# Mutating a nanobody against the OCT domain of Obg

The target is the OCT domain of the GTPase Obg from Mesoplasma florum: RLEEDEEDIQIINKGNGRWEVAGDTIYKIYQKFPITTDDNLLLFNEKLKKSGVYDMLRERGVGAGDIVKVFEYELEWMD

The starting binder is a 113-residue nanobody: DVQLQASGGGSVQAGGSLRLSCVASQNLDRFLQLGWYRQVPGSQRERVALITGGFLIYAGSVEGRFTISRDNAKNSIYLQMNNLKPEDSAVYYCRANSDDSYWGQGTQVTVSS

Structure prediction before any mutation:
Amino acid sequence: RLEEDEEDIQIINKGNGRWEVAGDTIYKIYQKFPITTDDNLLLFNEKLKKSGVYDMLRERGVGAGDIVKVFEYELEWMD
Amino acid sequence: DVQLQASGGGSVQAGGSLRLSCVASQNLDRFLQLGWYRQVPGSQRERVALITGGFLIYAGSVEGRFTISRDNAKNSIYLQMNNLKPEDSAVYYCRANSDDSYWGQGTQVTVSS
Repeated sequence: RLEEDEEDIQIINKGNGRWEVAGDTIYKIYQKFPITTDDNLLLFNEKLKKSGVYDMLRERGVGAGDIVKVFEYELEWMD
Repeated sequence: DVQLQASGGGSVQAGGSLRLSCVASQNLDRFLQLGWYRQVPGSQRERVALITGGFLIYAGSVEGRFTISRDNAKNSIYLQMNNLKPEDSAVYYCRANSDDSYWGQGTQVTVSS
């Protein structure tokens, strides 16, 4: 049995206000909550927050207006 | 109970601008999502712009032309619409969403060519 934890999160600073979020933990959230409805997007965002992604982005200096890419979605950080 | 009052719609020539406002009867911080949607008769209501979990998301057809914003002090959500096109004509609805979902009454936007 494999033991999974939140450490499979990758945050890549692409420069010029662009970031990428990836990793097995993020992929598993995406699989469970396909972003086809806004209610699913709400659940996706809540799980993304619980995984620590927001805190990791803040620690690395994300700013308002930066673009954070999660798979095919580009999300604008608003603070 | 939460009430949302949408306003700012109207008629405008293509290339023009409009600013929609939506005033909530409660503080916006209680909601996890705040957004604008639009509906053309005979079609399903579609997302235009969304504030969700600290992120902003726009429909591809409006990206670069529309901007969603909020003013917590006024319990208000805004949609600034620039470079309007005839295909933007629709009834626009604001939404505040968390455990329960609340919708504004809609405001008509009509863009003539």

The site has a helical part, including target D38, D39, L41, L42, N45, E46 and Y54, and a part built from strands and the chain's end, including target V68 and L75 through D79. The binder's CDR2 loop spans both, while CDR1, CDR3 and framework residues meet the helical part. Numbering is sequential along each chain, not by an antibody scheme.

All structures and binding outcomes here are computed, not measured. Each variant is made from, and compared with, the best design so far, called the parent sequence.

## 1. G53→T/L56→V

Is the G53→T/L56→V variant a stronger binder? No, it is predicted to be weaker. In the parent, binder G53 hydrogen bonds through its backbone to target Y54, and binder L56 lies against target E76 and M78. The variant has no reliable placement on the target. Both new side chains branch near the backbone and may strain the loop, but their effects cannot be separated.

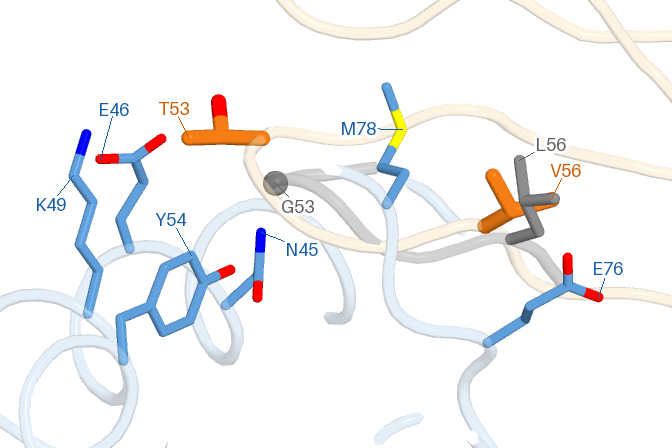
G53→T/L56→V near target Y54, E76 and M78, with old side chains gray, new ones orange and target residues blue. Here and below, any dashes link polar atoms that lie close in one sampled model; the text follows the consensus of the predictions, so the two can differ.

## 2. L32→Y/L50→K/F55→Y

If the binder carries L32→Y/L50→K/F55→Y, does its binding get stronger? No, it is expected to weaken instead. Binder L32 originally touches target L42 and E46, binder L50 touches target D38, and binder F55 sits among target Y54, V68, L75 and W77. No trustworthy complex emerges. Each mutation adds a polar group that may be costly to bury.

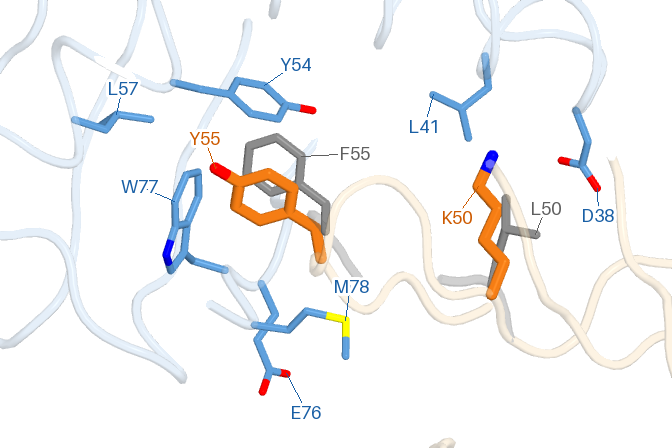
L50→K and F55→Y overlaid on the parent's pose, near target D38, Y54 and W77.

## 3. G54→D

What does G54→D do to affinity? Predicted affinity increases. Binder D54 keeps glycine's backbone hydrogen bond with target M78, adds packing against target Y54 and W77, and forms a salt bridge with target R58. The backbone bond to target Y54 passes from binder G53 to D54. The added packing and charge pairing plausibly explain the gain, and this variant becomes the parent sequence.

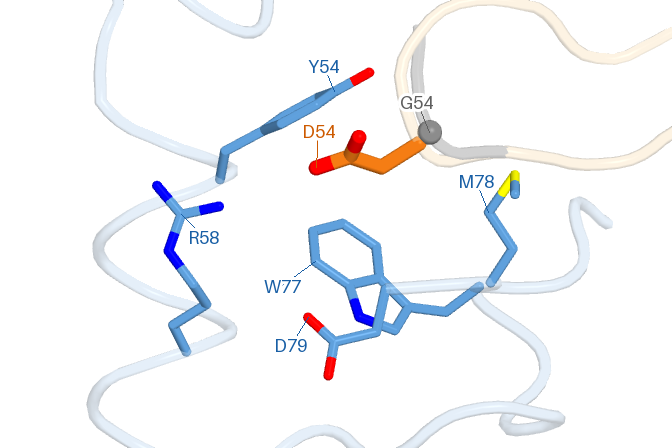
G54→D with target Y54, R58, W77 and M78.

## 4. T52→S

Is T52→S predicted to improve on the parent sequence? No, it is a large step backward. Binder T52 rests on target L41 and hydrogen bonds to target N45 through both backbone and side chain. Serine keeps the hydroxyl but lacks the methyl group, which may steady this parent's loop. The variant's position is too uncertain to confirm that.

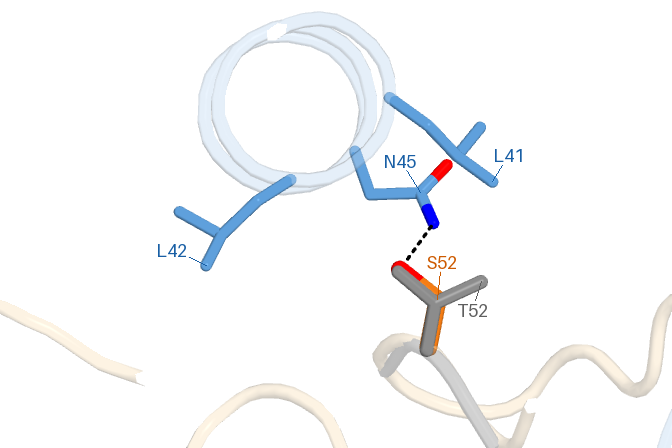
T52→S beside target L41, L42 and N45.

## 5. L32→F/T52→S/D54→S

We need a binder at least as good as the parent sequence: does L32→F/T52→S/D54→S clear that bar? Yes, and it is predicted to surpass it. Binder F32 lies on target N45 and E46, where leucine meets L42 and E46. Binder S52 retains contact with target L41 and the side-chain bond to N45, though not the backbone bond. Binder S54 trades the salt bridge with target R58 for a hydrogen bond.

Elsewhere, binder Q33 gains a hydrogen bond to the backbone of target L42, and binder I57 leaves target L75. All three mutations carry forward, including the T52→S that fares badly alone, so a mutation's effect appears to depend on its company.

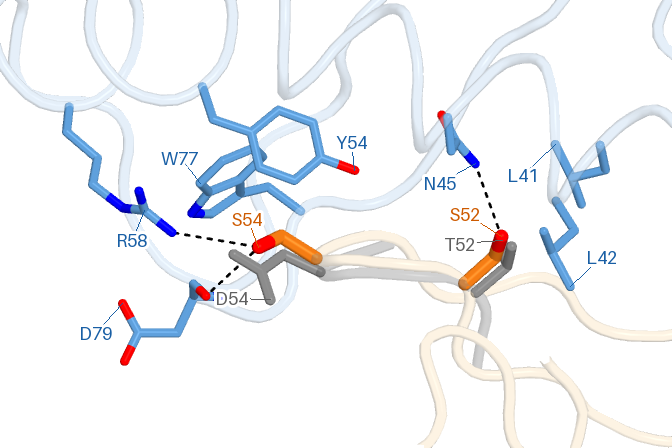
T52→S and D54→S with target L41, N45, Y54 and R58.

## 6. S54→K/F55→K/L56→K

If we swap in S54→K/F55→K/L56→K, does the binder hold on any differently? Yes, its predicted hold is far weaker. The parent's three residues cover a largely hydrophobic surface that includes target Y54, V68, L75, W77 and M78. The variant finds no convincing fit, probably because lysines bring charge onto that surface and close to target R58.

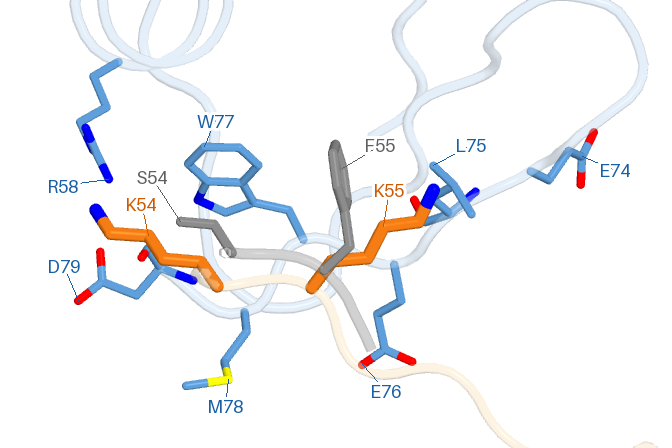
S54→K and F55→K overlaid on the parent's pose, near target R58, L75 and W77.

## 7. F32→Y/L50→I/L56→I

Is F32→Y/L50→I/L56→I a stronger binder? No, it is modelled as much weaker. In the parent, binder F32 meets target N45 and E46, while the two leucines meet target D38, E76 and M78. An added hydroxyl and shifted branches look conservative, yet they leave no dependable pose, and no single mutation can be blamed.

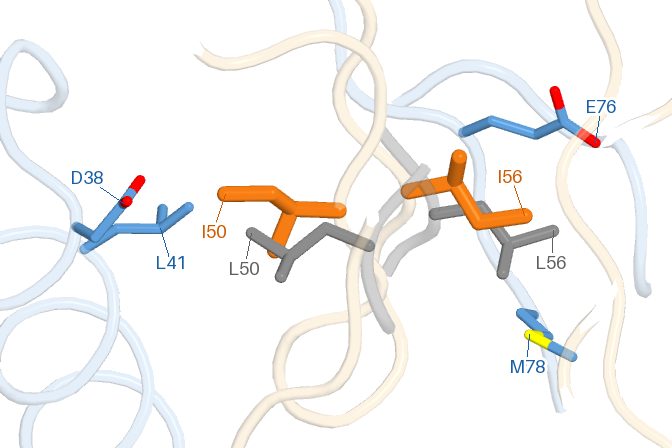
L50→I and L56→I with target D38, L41, E76 and M78.

## 8. I51→P/F55→Y

With I51→P/F55→Y, does binding get stronger? No, predicted binding weakens sharply. Binder I51 normally touches target M78, and binder F55 fills the hydrophobic patch around target L75 and W77. The variant cannot be placed reliably. Proline may distort the backbone leading into the loop, and tyrosine's hydroxyl may suit the patch poorly.

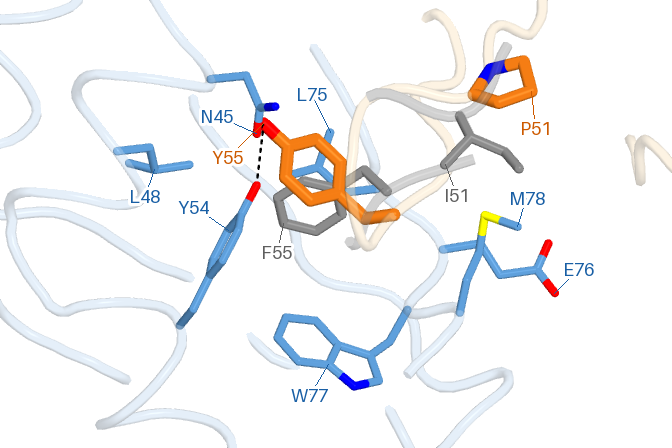
I51→P/F55→Y near target Y54, L75, W77 and M78.

## 9. L50→I/S52→R/G53→A

How does L50→I/S52→R/G53→A affect affinity? Computed affinity drops steeply. Binder L50 contacts target D38 in the parent, binder S52 fits against target L41 and N45, and binder G53 grazes target Y54. Arginine may be too long for serine's space, but with three mutations and no settled pose, that remains an inference.

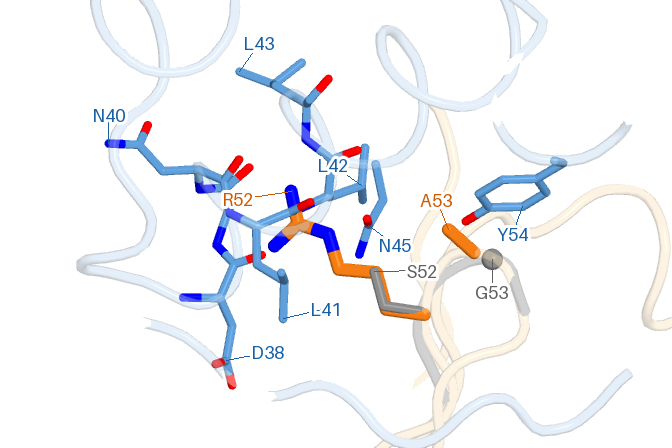
S52→R and G53→A overlaid on the parent's pose, near target L41, N45 and Y54.

## 10. Y58→H/S98→G

Is Y58→H/S98→G predicted to improve on the parent sequence? Yes, it is an improvement. Binder Y58 only brushes target E76, and its histidine replacement makes no lasting contact. Binder position 98 skims target L42 as either serine or glycine. These contacts do not explain the gain. Both mutations join the parent sequence.

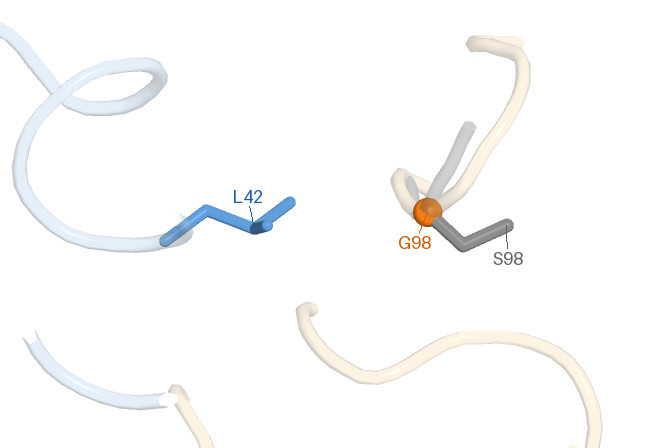
S98→G beside target L42.

## 11. F55→Y

Does F55→Y at least match the parent sequence? No, its predicted binding falls far short. Binder F55 nestles among target N45, Y54, V68, L75, E76 and W77, whereas the tyrosine variant has no well-defined placement. Here the mutation from variants 2 and 8 stands alone, suggesting that the patch lacks room or a bonding partner for one extra hydroxyl.

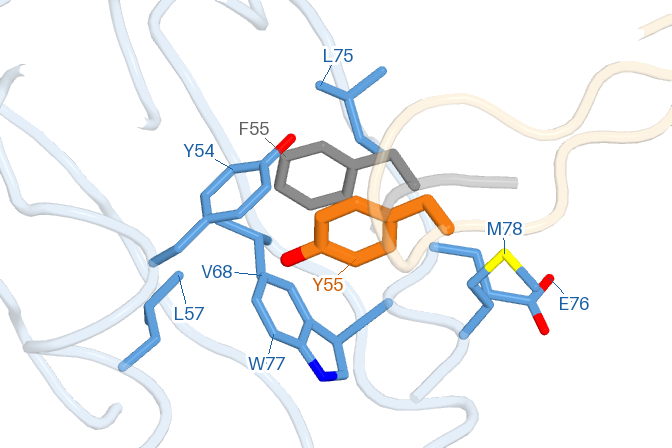
F55→Y overlaid on the parent's pose, among target Y54, V68, L75 and W77.

## 12. F32→L

If we swap in F32→L, does the binder's hold change? Yes, it is predicted to loosen greatly. Binder F32 spans target N45, E46 and K49, while leucine keeps E46 and shifts to L42. Binder Q33 loses its bond to the backbone of target L42. New packing of Q33 on target D38 and a restored backbone bond from binder S52 to target N45 do not compensate. The flat ring seems to cover this helix better.

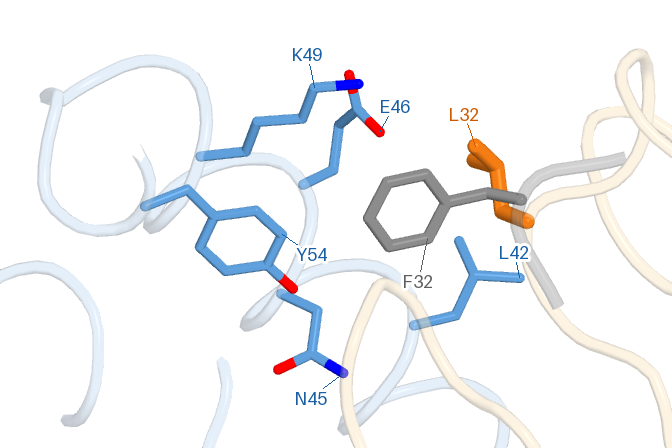
F32→L with target L42, N45, E46 and K49.

## 13. F32→A/S54→V/G98→M

Is F32→A/S54→V/G98→M a stronger binder? No, it is expected to be far weaker. Binder A32 reaches only target L42. Binder V54 still lies against target Y54 and W77 but gives up serine's hydrogen bonds to target Y54 and D79, and binder M98 hardly meets target L42. Losing the ring probably matters, given variant 12, though the lost bonds may contribute.

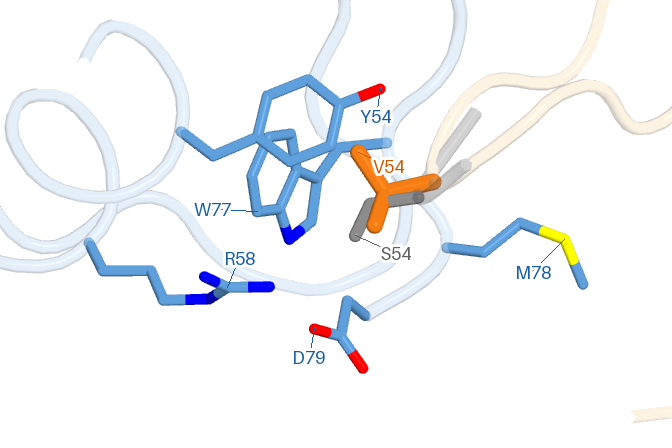
S54→V with target Y54, W77, M78 and D79.

## 14. S54→R/L56→Y

If the binder carries S54→R/L56→Y, does binding strengthen? No, it is predicted to weaken. Binder Y56 preserves leucine's contacts with target E76 and M78. Binder R54 keeps its backbone bonds but loses the hydrogen bond to target D79 and sits near the positive target R58, while binder F55 slips off target N45. Charge repulsion is a plausible cause, although neither mutation is tested alone.

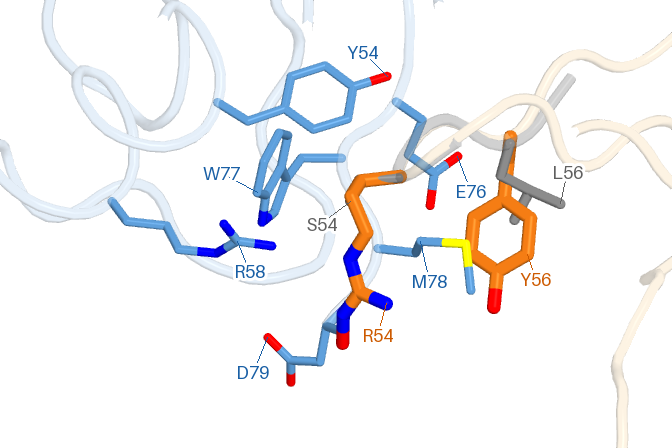
S54→R/L56→Y with target R58, E76, M78 and D79.

## 15. F32→W

What effect does F32→W have on affinity? Modelled affinity decreases greatly. Binder W32 retains target E46 and K49 and reaches target L42 and Y54, but leaves N45. Binder S54 loses its bond to target D79, and binder Q33 and S52 gain the same contacts as in variant 12. The larger ring may shift the whole interface, so touching more residues need not mean a better fit.

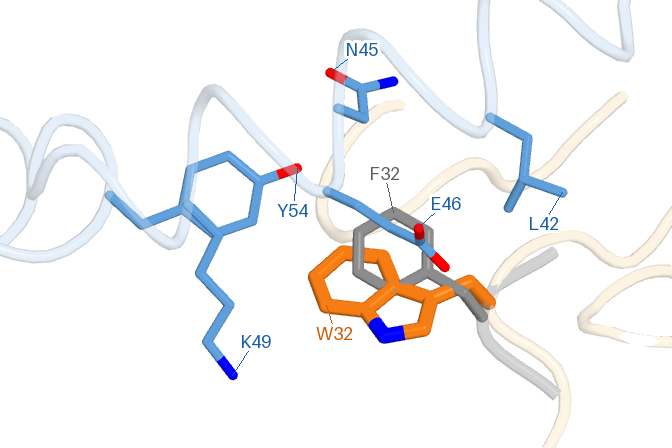
F32→W with target L42, N45, E46, K49 and Y54.

## 16. G53→N

Is G53→N predicted to improve on the parent sequence? No, it is a major setback. Binder G53 makes only glancing contact with target Y54 and M78, yet the asparagine variant yields no credible complex. Threonine and alanine here also appear in losing variants, so the loop may need glycine's small size or backbone freedom.

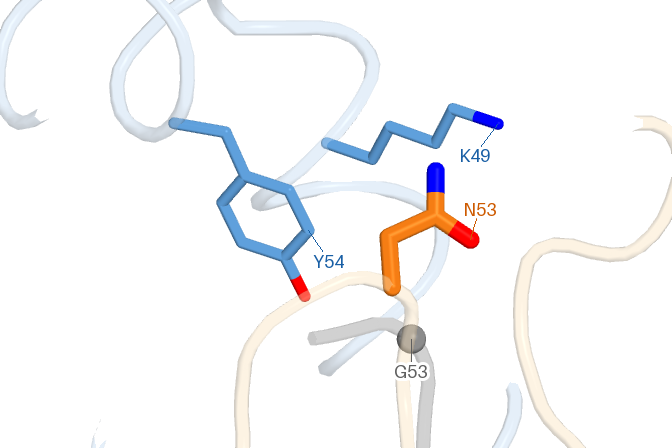
G53→N near target K49 and Y54.

## What the target wants

The best design overall is variant 10: DVQLQASGGGSVQAGGSLRLSCVASQNLDRFFQLGWYRQVPGSQRERVALISGSFLIHAGSVEGRFTISRDNAKNSIYLQMNNLKPEDSAVYYCRANGDDSYWGQGTQVTVSS

It carries L32→F/T52→S/G54→S/Y58→H/S98→G relative to the start and is predicted to bind far better, with a confidently modelled interface.

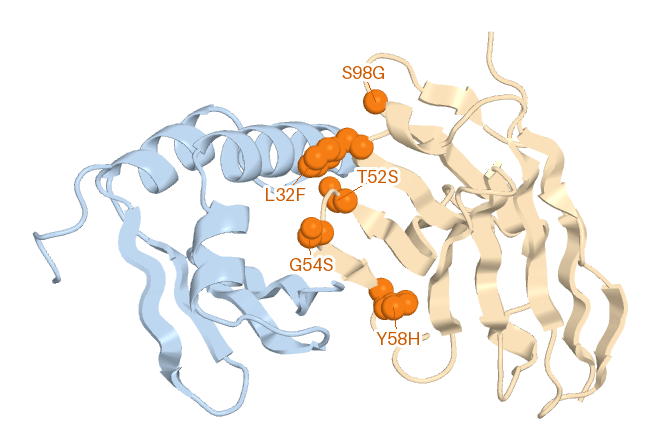
The final complex, with the target pale blue, the binder pale orange and side chains that differ from the start as orange spheres.

The predictions favor two phenylalanines on the binder: F55 in the patch formed by target Y54, V68, L75 and W77, and F32 across target N45, E46 and K49. Within CDR2, they favor a small hydroxyl-bearing residue at 52 for target N45, glycine at 53, and a small polar or acidic residue at 54. The backbones of binder 54 and 56 pair with target M78 and E76.

Binder Y37 and R47 engage target D38, and binder R95 and N97 engage target D39. These polar and positive partners suit the acidic patch, though no variant tests them.

The predictions argue against tyrosine at binder 55, leucine or tryptophan at 32, and a side chain at 53. Less directly, they also disfavor arginine at 52 and positive charge along 54 to 56.